Scientist: The target is the tRNA-binding domain of methionine--tRNA ligase from Haloquadratum walsbyi: EFEELDLRVAEIIETEPIEDADKLARIVVDLGIEQRQLVAGIRQLHDLDDLIGETVVIVANLEKAEIFGVESNGMLLAAGADADLLTTREDADPGTSIQ

The starting antibody Fv is: VH: EVQLVESGGGLVQPGGSLRLSCAASGFTFSDYEMNWVRQAPGKGLEWVGEILPKKHGGTTHYAESVKGRFTISRDDSKNSLYLQMNSLKTEDTAVYYCARNGPRESYTAFYYTSFDPWGQGTTVTVSS VL: DIVMTQTPLSLSVTPGQPASISCKSSQSLLHSALLRPLNWVLQKPGQSPQRLIYEVSNRDSGVPDRFSGSGSGTDFTLKISRVEAEDVGVYYCMQGLDHPTFGQGTKLEIK

Predicted structure:
């Protein structure tokens, strides 16, 4: 099951609250060779401006979805009820595969 | 055993105020988002509002139908959730339930809502 | 708000027969297997609501396996393979993607 997910290191480069939602944000990440937009449900758990520049892990092989009119092509990984975002300890470049 | 018990319901005139309480037991109350949901006589369920844990800022959100009139608060030392209802209208007549946003067993960055458990409800009647 | 539309609103079933309840959302709720904020809630006569199914298809503890949930995108279904007398009540679908909204409810009765 883990092997079916394409997990990639990414860097958050843009965040924006989704206007008609209370809990959703539009996130743009850098995967090195491309940028991706996704929707995340973390708006009430994180300061969106503080996330810009952070190294995160995304699921990169999901079918695209549209959520509140916003295209979502990936999903951030997090731990626990506080949505602590998964990251790498040091220097992993955007686009790096997780094995 | 996880339990939620509402109290404070009663008969009140339009324009009046009422404060509901929800006593929680059997879980670490301070860790959980709590919600109020209501059900008018013979009608379906309607979400009223939520309050996040204090560690997430204690932020509240409300349904448009109650915004500006209702206030949700919590007292973690007493394991209690409150709903202050002001400027009550006849359409606010309902059974009011408190509900816990259940444990999120997820490894994704999506904080979504799923209620477990619900309390038994307390009845508010707004009538002249 | 995300509007949840249930059909039928009322269902009368002979004991032992199957039942099926449809719930449609005004926008997509799923993002693959990883984001599935669709719940089914049962309110038995004279009781408070109780969660029956979470994340589309996961039965809560104590819920018989004759209940099953399925669906994708905007279309969701609750099925009861063999209705029993204790299954009477009103069934609500509920989305939890942002602030929650409920379907109108489907009243299940025994014929």
């Amino acid at each position: 099951e883990f092997e079916e997910l394409d997990l990639r290191v990414a860097e958050i480069i843009e965040t924006e609250p989704i206007e008609d939602a209370d809990k959703l944000a539009r996130i743009v990440v850098d995967l090195g060779i491309e940028q991706r937009q996704l929707v995340a449900g973390i708006r009430q758990l994180h300061d969106l401006d503080d996330l810009i520049g952070e190294t995160v892990v995304i699921v990169a092989n999901l079918e695209k979805a549209e959520i509140f009119g916003v295209e979502s092509n990936g999903m951030l990984l997090a731990a626990g009820a506080d949505a602590d975002l998964l990251t790498t300890r040091e220097d992993a470049d955007p686009g790096t595969s997780i094995q | 055993e996880v339990q939620l018990v509402e109290s404070g319901g009663g008969l009140v005139q339009p324009g009046g105020s009422l404060r509901l309480s929800c006593a929680a037991s059997g879980f670490t109350f301070s860790d959980y988002e709590m919600n109020w949901v209501r059900q008018a006589p013979g009608k379906g369920l309607e979400w009223v509002g939520e309050i996040l844990p204090k560690k997430h800022g204690g932020t509240t959100h409300y349904a448009e139908s109650v915004k500006g009139r209702f206030t949700i608060s919590r007292d973690d030392s007493k394991n209690s959730l409150y709903l202050q209802m002001n400027s009550l209208k006849t359409e606010d007549t309902a059974v009011y339930y408190c509900a816990r946003n259940g444990p999120r067993e997820s490894y994704t960055a999506f904080y979504y809502t799923s209620f477990d458990p619900w309390g038994q409800g307390t009845t508010v009647t707004v009538s002249s | 708000d995300i509007v949840m539309t249930q059909t039928p609103l009322s269902l009368s079933v002979t004991p032992g027969q199957p039942a099926s309840i449809s719930c449609k959302s005004s926008q997509s709720l799923l993002h693959s297997a990883l984001l599935r904020p669709l719940n089914w809630v049962l309110q038995k006569p004279g009781q408070s609501p109780q969660r029956l199914i979470y994340e589309v298809s996961n039965r809560d503890s104590g819920v018989p396996d004759r209940f099953s949930g399925s669906g994708s995108g905007t279309d969701f279904t609750l099925k009861i393979s063999r209705v029993e007398a204790e299954d009477v009540g009103v069934y609500y679908c509920m989305q939890g993607l942002d602030h929650p909204t409920f379907g109108q409810g489907t009243k299940l009765e025994i014929k």

Where do they meet?

Colleague: I'll number sequentially along each chain and mark antibody residues heavy or light; unmarked ones are the target's. Heavy CDR-H3 forms backbone hydrogen bonds with Gly41, Leu76 and Ala78. Heavy Glu33 and heavy Glu50 form salt bridges with Lys23, while the light chain covers a hydrophobic surface including Leu62, Ile67, Phe68 and Met75. All structures and binding effects here come from a prediction model, not from measurement. Each mutant is built on the best design so far, the incumbent, and compared with it.

Scientist: What does heavy serine 106 to asparagine do?

Colleague: Computed binding goes down. This CDR-H3 serine only grazes Ala78 and Gly80, and asparagine finds no lasting partner. The backbone bond from heavy Tyr111 to Gly41 disappears, suggesting a disturbed loop.

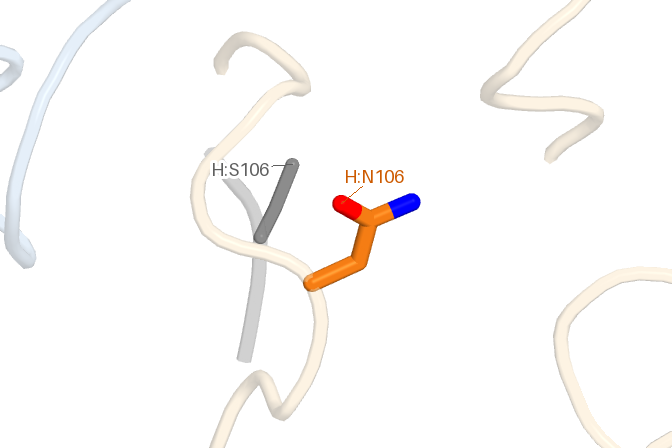
Heavy serine 106 to asparagine, old side chain gray and new orange; target residues, blue in close-ups, are too distant to appear here. Each close-up shows one of several predicted models, with close polar atoms joined by dashes; the description keeps to bonds found in a majority of the models.

Scientist: And heavy tyrosine 107 to tryptophan?

Colleague: Computed binding holds about level, so tyrosine stays. Both residues make the backbone bond to Ala78. The larger ring adds packing against Leu5 and Leu77, but heavy Tyr111 loses Leu45, perhaps offsetting that.

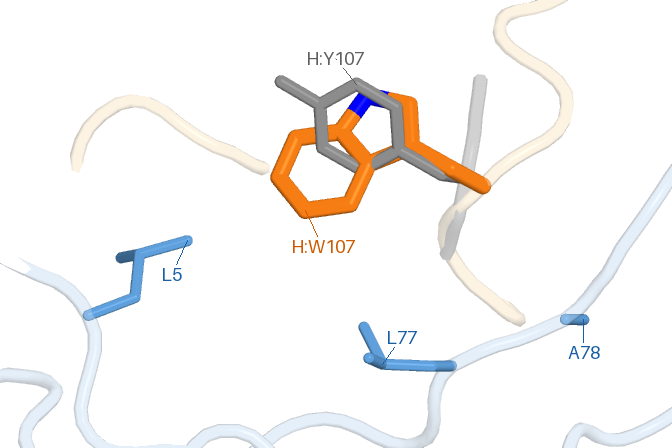
Heavy tyrosine 107 to tryptophan, with target Leu5, Leu77 and Ala78.

Scientist: What about light leucine 34 to valine, in CDR-L1?

Colleague: There is little difference in computed binding, and leucine remains. The shorter valine loses Val59 but still reaches Leu62 and Met75, which may be enough.

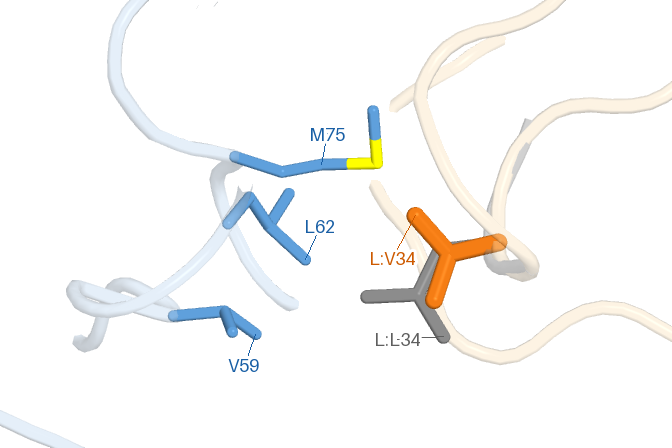
Light leucine 34 to valine, with target Val59, Leu62 and Met75.

Scientist: And next door, light leucine 35 to valine?

Colleague: Computed binding again hardly moves, so the incumbent stands. Leucine only brushes Ile67 and Met75, so there is probably little to lose when valine falls out of contact.

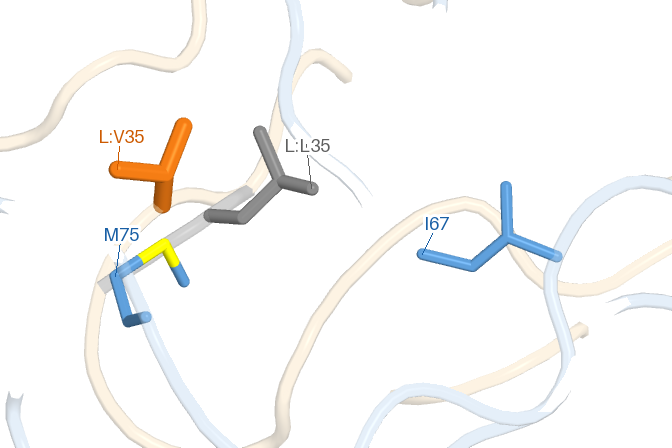
Light leucine 35 to valine, with target Ile67 and Met75.

Scientist: How does heavy alanine 109 to leucine fare?

Colleague: It lowers computed binding. Alanine lies against Leu76 and makes backbone bonds to both Gly41 and Leu76. Leucine reaches Ile42, Ala78 and Ala83 but gives up the Gly41 bond. Its bulk may keep the two backbones from settling together.

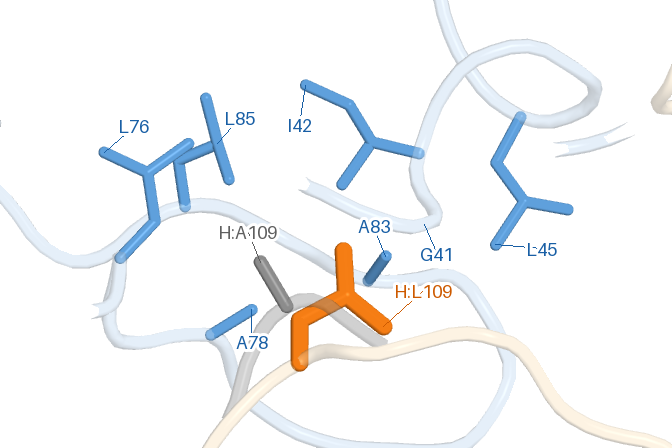
Heavy alanine 109 to leucine, with target Gly41, Ile42, Leu76, Ala78 and Ala83.

Scientist: Light serine 32 to methionine?

Colleague: Computed binding drops. Serine sits at the edge of Leu62, and methionine makes no stable contact. Neighbouring light His31 loses Ala65 and its hydrogen bond to Ser72, so the longer side chain may be shifting CDR-L1.

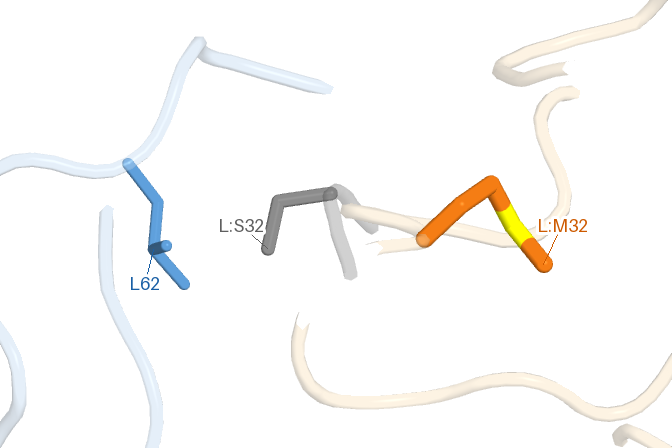
Light serine 32 to methionine, with target Leu62.

Scientist: What happens with heavy threonine 108 to isoleucine?

Colleague: Computed binding goes up, and this mutant becomes the incumbent. Both residues rest against Met75. Isoleucine keeps threonine's branched shape but replaces the hydroxyl with hydrocarbon, which plausibly suits the nonpolar methionine better.

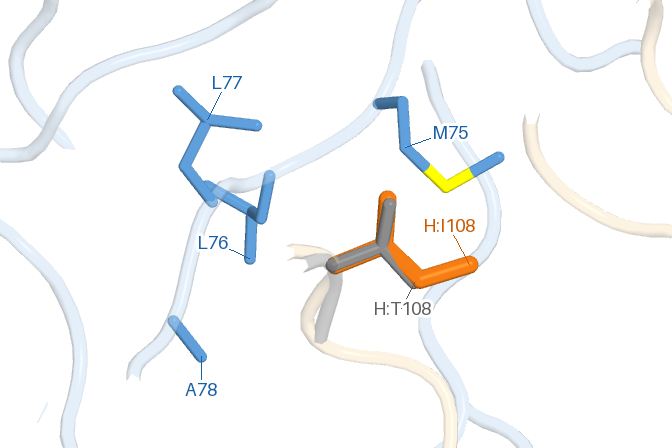
Heavy threonine 108 to isoleucine, with target Met75, Leu76, Leu77 and Ala78.

Scientist: And heavy isoleucine 108 to tyrosine?

Colleague: That sends computed binding down, so isoleucine stays. Tyrosine keeps Met75 and adds Leu77, but hydrogen bonds vanish between heavy Thr113 and Lys23 and between light His31 and Ser72. The ring may be too large to fit without moving the interface.

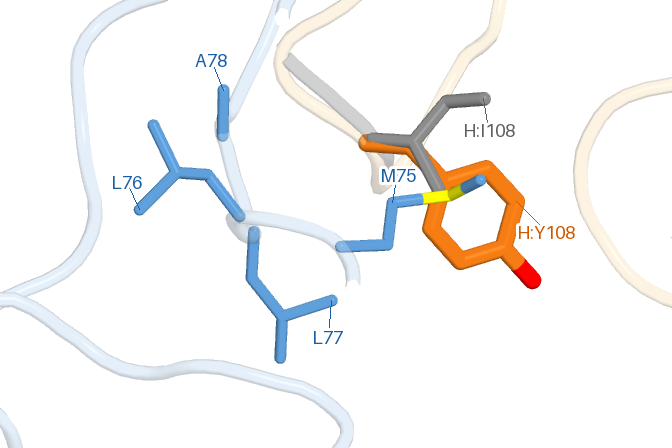
Heavy isoleucine 108 to tyrosine, with target Met75 and Leu77.

Scientist: What about light aspartate 60 to serine?

Colleague: Computed binding is essentially unchanged, and the change is not kept. Neither residue at this CDR-L2 position engages the target, and the contacts gained and lost elsewhere seem to balance.

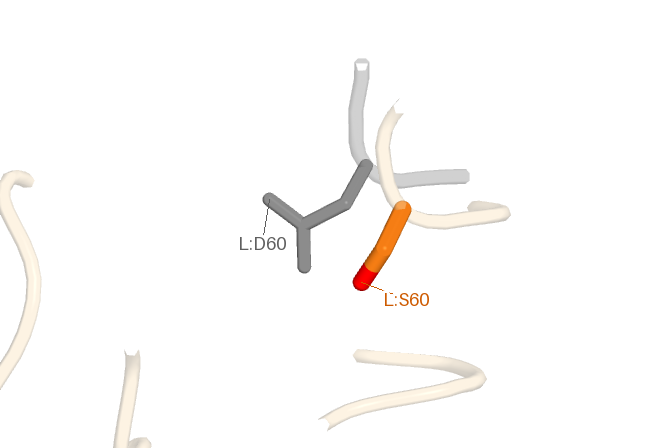
Light aspartate 60 to serine, with no target residue near enough to draw.

Scientist: Heavy phenylalanine 115 to leucine?

Colleague: A slight rise in computed binding makes this the incumbent. Neither side chain, at the base of CDR-H3, has a lasting contact with the target. The contacts don't explain the gain.

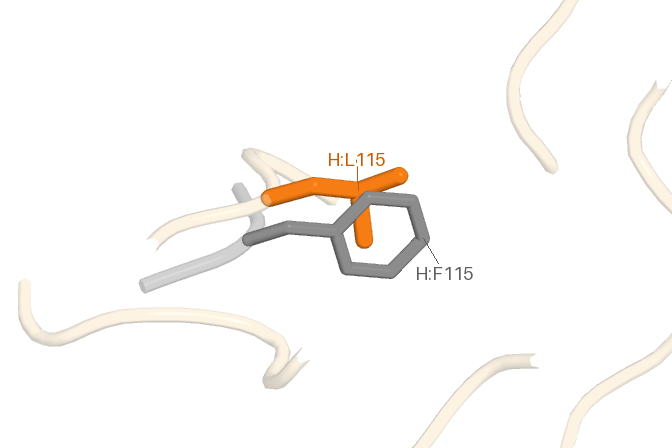
Heavy phenylalanine 115 to leucine, with no target residue in drawing range.

Scientist: What does heavy glutamate 33 to alanine do?

Colleague: Computed binding falls. This CDR-H1 glutamate pairs with the positive Lys23, which alanine cannot do. The salt bridge from heavy Lys55 to Asp82 also goes, so lost charge pairing is the likely cost.

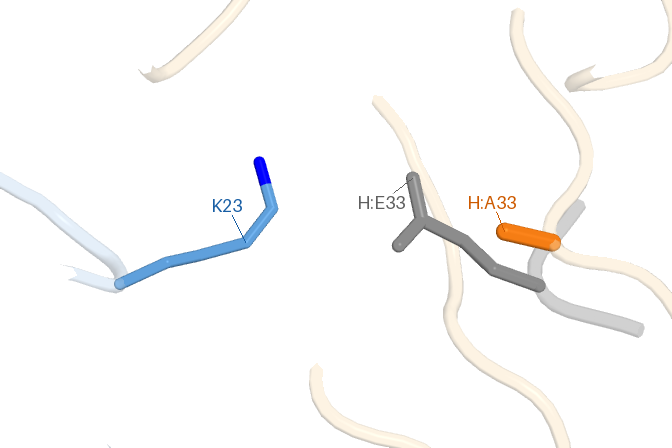
Heavy glutamate 33 to alanine, with target Lys23.

Scientist: And heavy phenylalanine 110 to glutamine?

Colleague: Computed binding goes down sharply. The ring nestles among Leu24, Val39, Ala40, Gly41 and Ile67. Glutamine keeps only the Ala40 packing, and its new hydrogen bond to the Gly41 backbone apparently cannot replace that hydrophobic fit. Heavy Tyr107 and heavy Ala109 also lose their backbone bonds to Ala78 and Gly41, respectively.

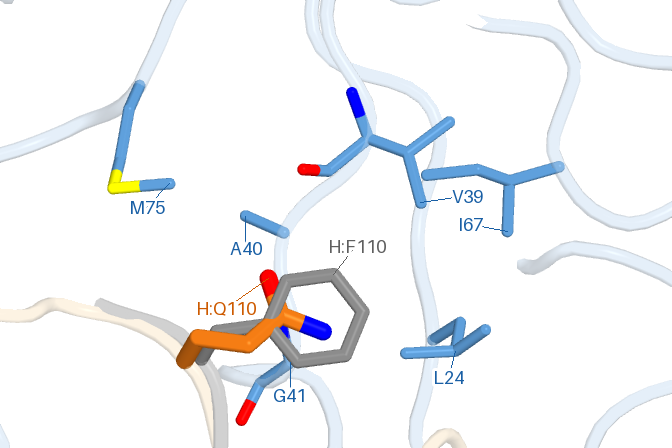
Heavy phenylalanine 110 to glutamine, with target Leu24, Val39, Ala40, Gly41 and Ile67.

Scientist: How about heavy alanine 109 to histidine?

Colleague: The result is a large drop in computed binding. Histidine touches Ala78 and Ala83 and bonds to the Gly80 backbone, but alanine's backbone bonds to Gly41 and Leu76 are gone. As with leucine, extra bulk seems to cost backbone pairing.

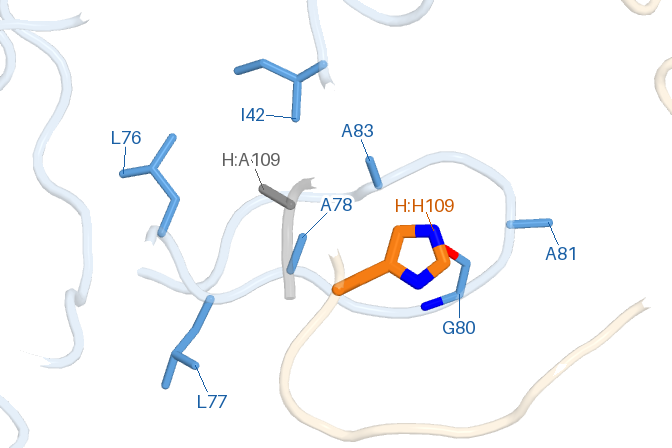
Heavy alanine 109 to histidine, with target Leu76, Ala78, Gly80 and Ala83.

Scientist: Light aspartate 98 to asparagine, in CDR-L3?

Colleague: Computed binding stays about where it is, and aspartate is retained. Asparagine removes a negative charge beside Asp22 while preserving hydrogen bonds to the Asp22 and Lys23 backbones and packing with Ala21 and Phe68. That suggests the repulsion costs little.

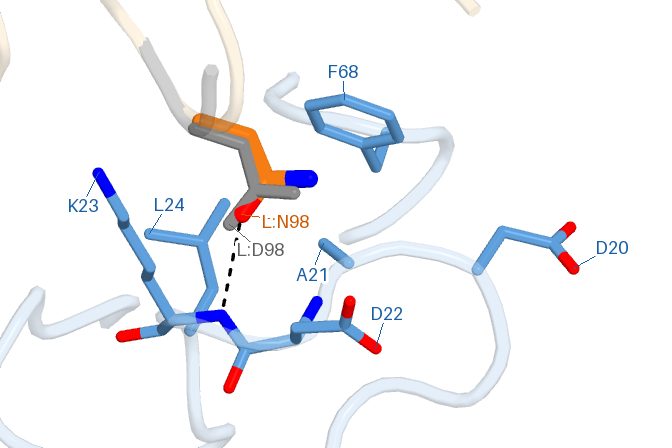
Light aspartate 98 to asparagine, with target Ala21, Asp22, Lys23 and Phe68.

Scientist: What comes of light histidine 31 to leucine?

Colleague: It leaves computed binding much the same, so histidine stays. Histidine touches Leu62, Ala65, Ile67 and Met75 and bonds to Ser72 and Gly74, whereas leucine holds none of these. New packing by light Gln27 and light Leu30 may compensate, but the contacts don't fully explain the tolerance.

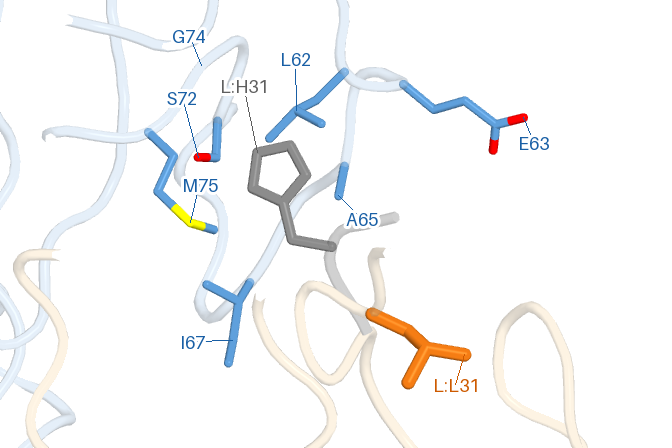
Light histidine 31 to leucine, with target Leu62, Ala65, Ile67, Ser72, Gly74 and Met75.

Scientist: And heavy alanine 109 to valine?

Colleague: Computed binding falls steeply. Valine lies against Met75, Leu76 and Leu77 but loses the backbone bonds to Gly41 and Leu76. Leucine, though larger, keeps the Leu76 bond and does less harm in its own comparison, so the damage seems to follow lost backbone pairing more than size alone.

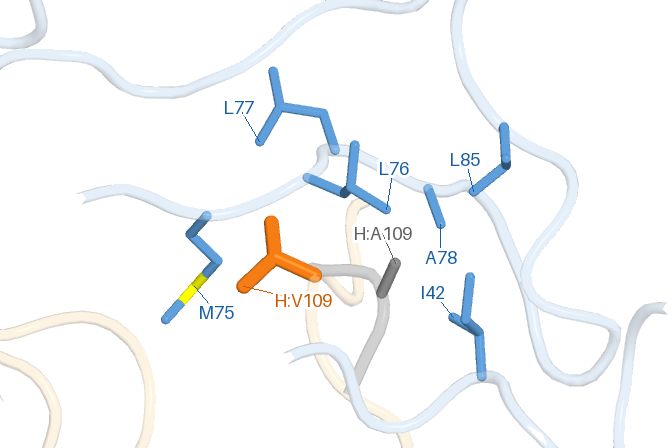
Heavy alanine 109 to valine, with target Met75, Leu76 and Leu77.

Scientist: Heavy phenylalanine 110 to aspartate?

Colleague: Computed binding goes far down. Aspartate touches Ala40 and bonds to the Gly41 backbone but loses Leu24, Val39 and Ile67. Since neutral glutamine also fares badly, the missing hydrophobic ring probably matters beyond any penalty for burying a charge.

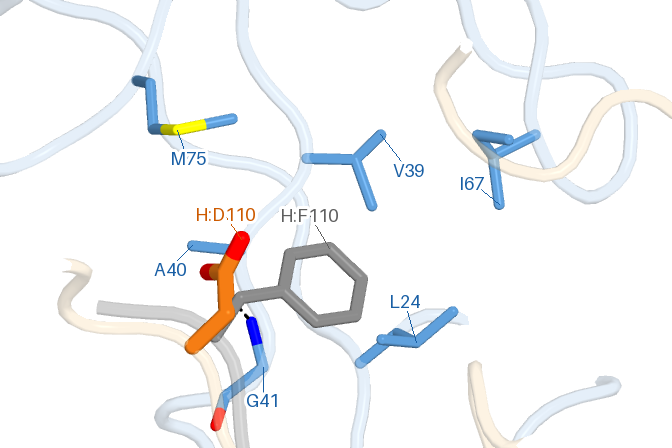
Heavy phenylalanine 110 to aspartate, with target Leu24, Val39, Ala40, Gly41 and Ile67.

Scientist: What about heavy tyrosine 111 to asparagine?

Colleague: Computed binding goes up, giving a new incumbent. Asparagine gives up tyrosine's packing against Lys23 and Leu45 but keeps the backbone bond to Gly41. A smaller polar residue may sit more comfortably here, though the contacts alone don't account for the rise.

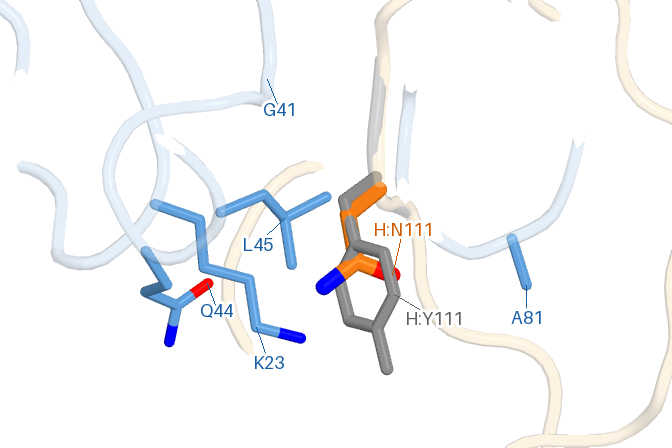
Heavy tyrosine 111 to asparagine, with target Lys23, Gly41 and Leu45.

Scientist: Which design comes out best overall?

Colleague: The one combining heavy threonine 108 to isoleucine, heavy phenylalanine 115 to leucine and heavy tyrosine 111 to asparagine. Its computed binding is far above the start's, and its interface is confidently predicted. Its sequence is: VH: EVQLVESGGGLVQPGGSLRLSCAASGFTFSDYEMNWVRQAPGKGLEWVGEILPKKHGGTTHYAESVKGRFTISRDDSKNSLYLQMNSLKTEDTAVYYCARNGPRESYIAFNYTSLDPWGQGTTVTVSS VL: DIVMTQTPLSLSVTPGQPASISCKSSQSLLHSALLRPLNWVLQKPGQSPQRLIYEVSNRDSGVPDRFSGSGSGTDFTLKISRVEAEDVGVYYCMQGLDHPTFGQGTKLEIK

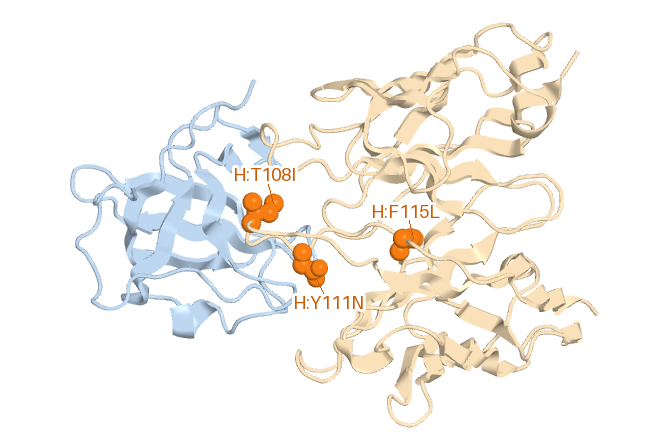
The final complex, target pale blue and binder pale orange, with side chains that differ from the start as orange spheres.

Scientist: So what does this target want from a binder?

Colleague: The predictions favor a heavy CDR-H3 whose backbone pairs with Gly41, Leu76 and Ala78. Along it, they prefer a branched hydrophobic residue at heavy 108 against Met75, a small alanine at heavy 109, and a phenylalanine at heavy 110 against Leu24 and Val39. They also favor an acidic heavy 33 facing Lys23, asparagine over tyrosine at heavy 111 and, slightly, leucine at heavy 115. The light chain tolerates most of the changes tried, apart from methionine at light 32.

They argue against asparagine at heavy 106, tyrosine at heavy 108, added bulk at heavy 109 and polar residues at heavy 110. In these models, extra side-chain contacts are a poor trade for the backbone hydrogen bonds at the heart of the site.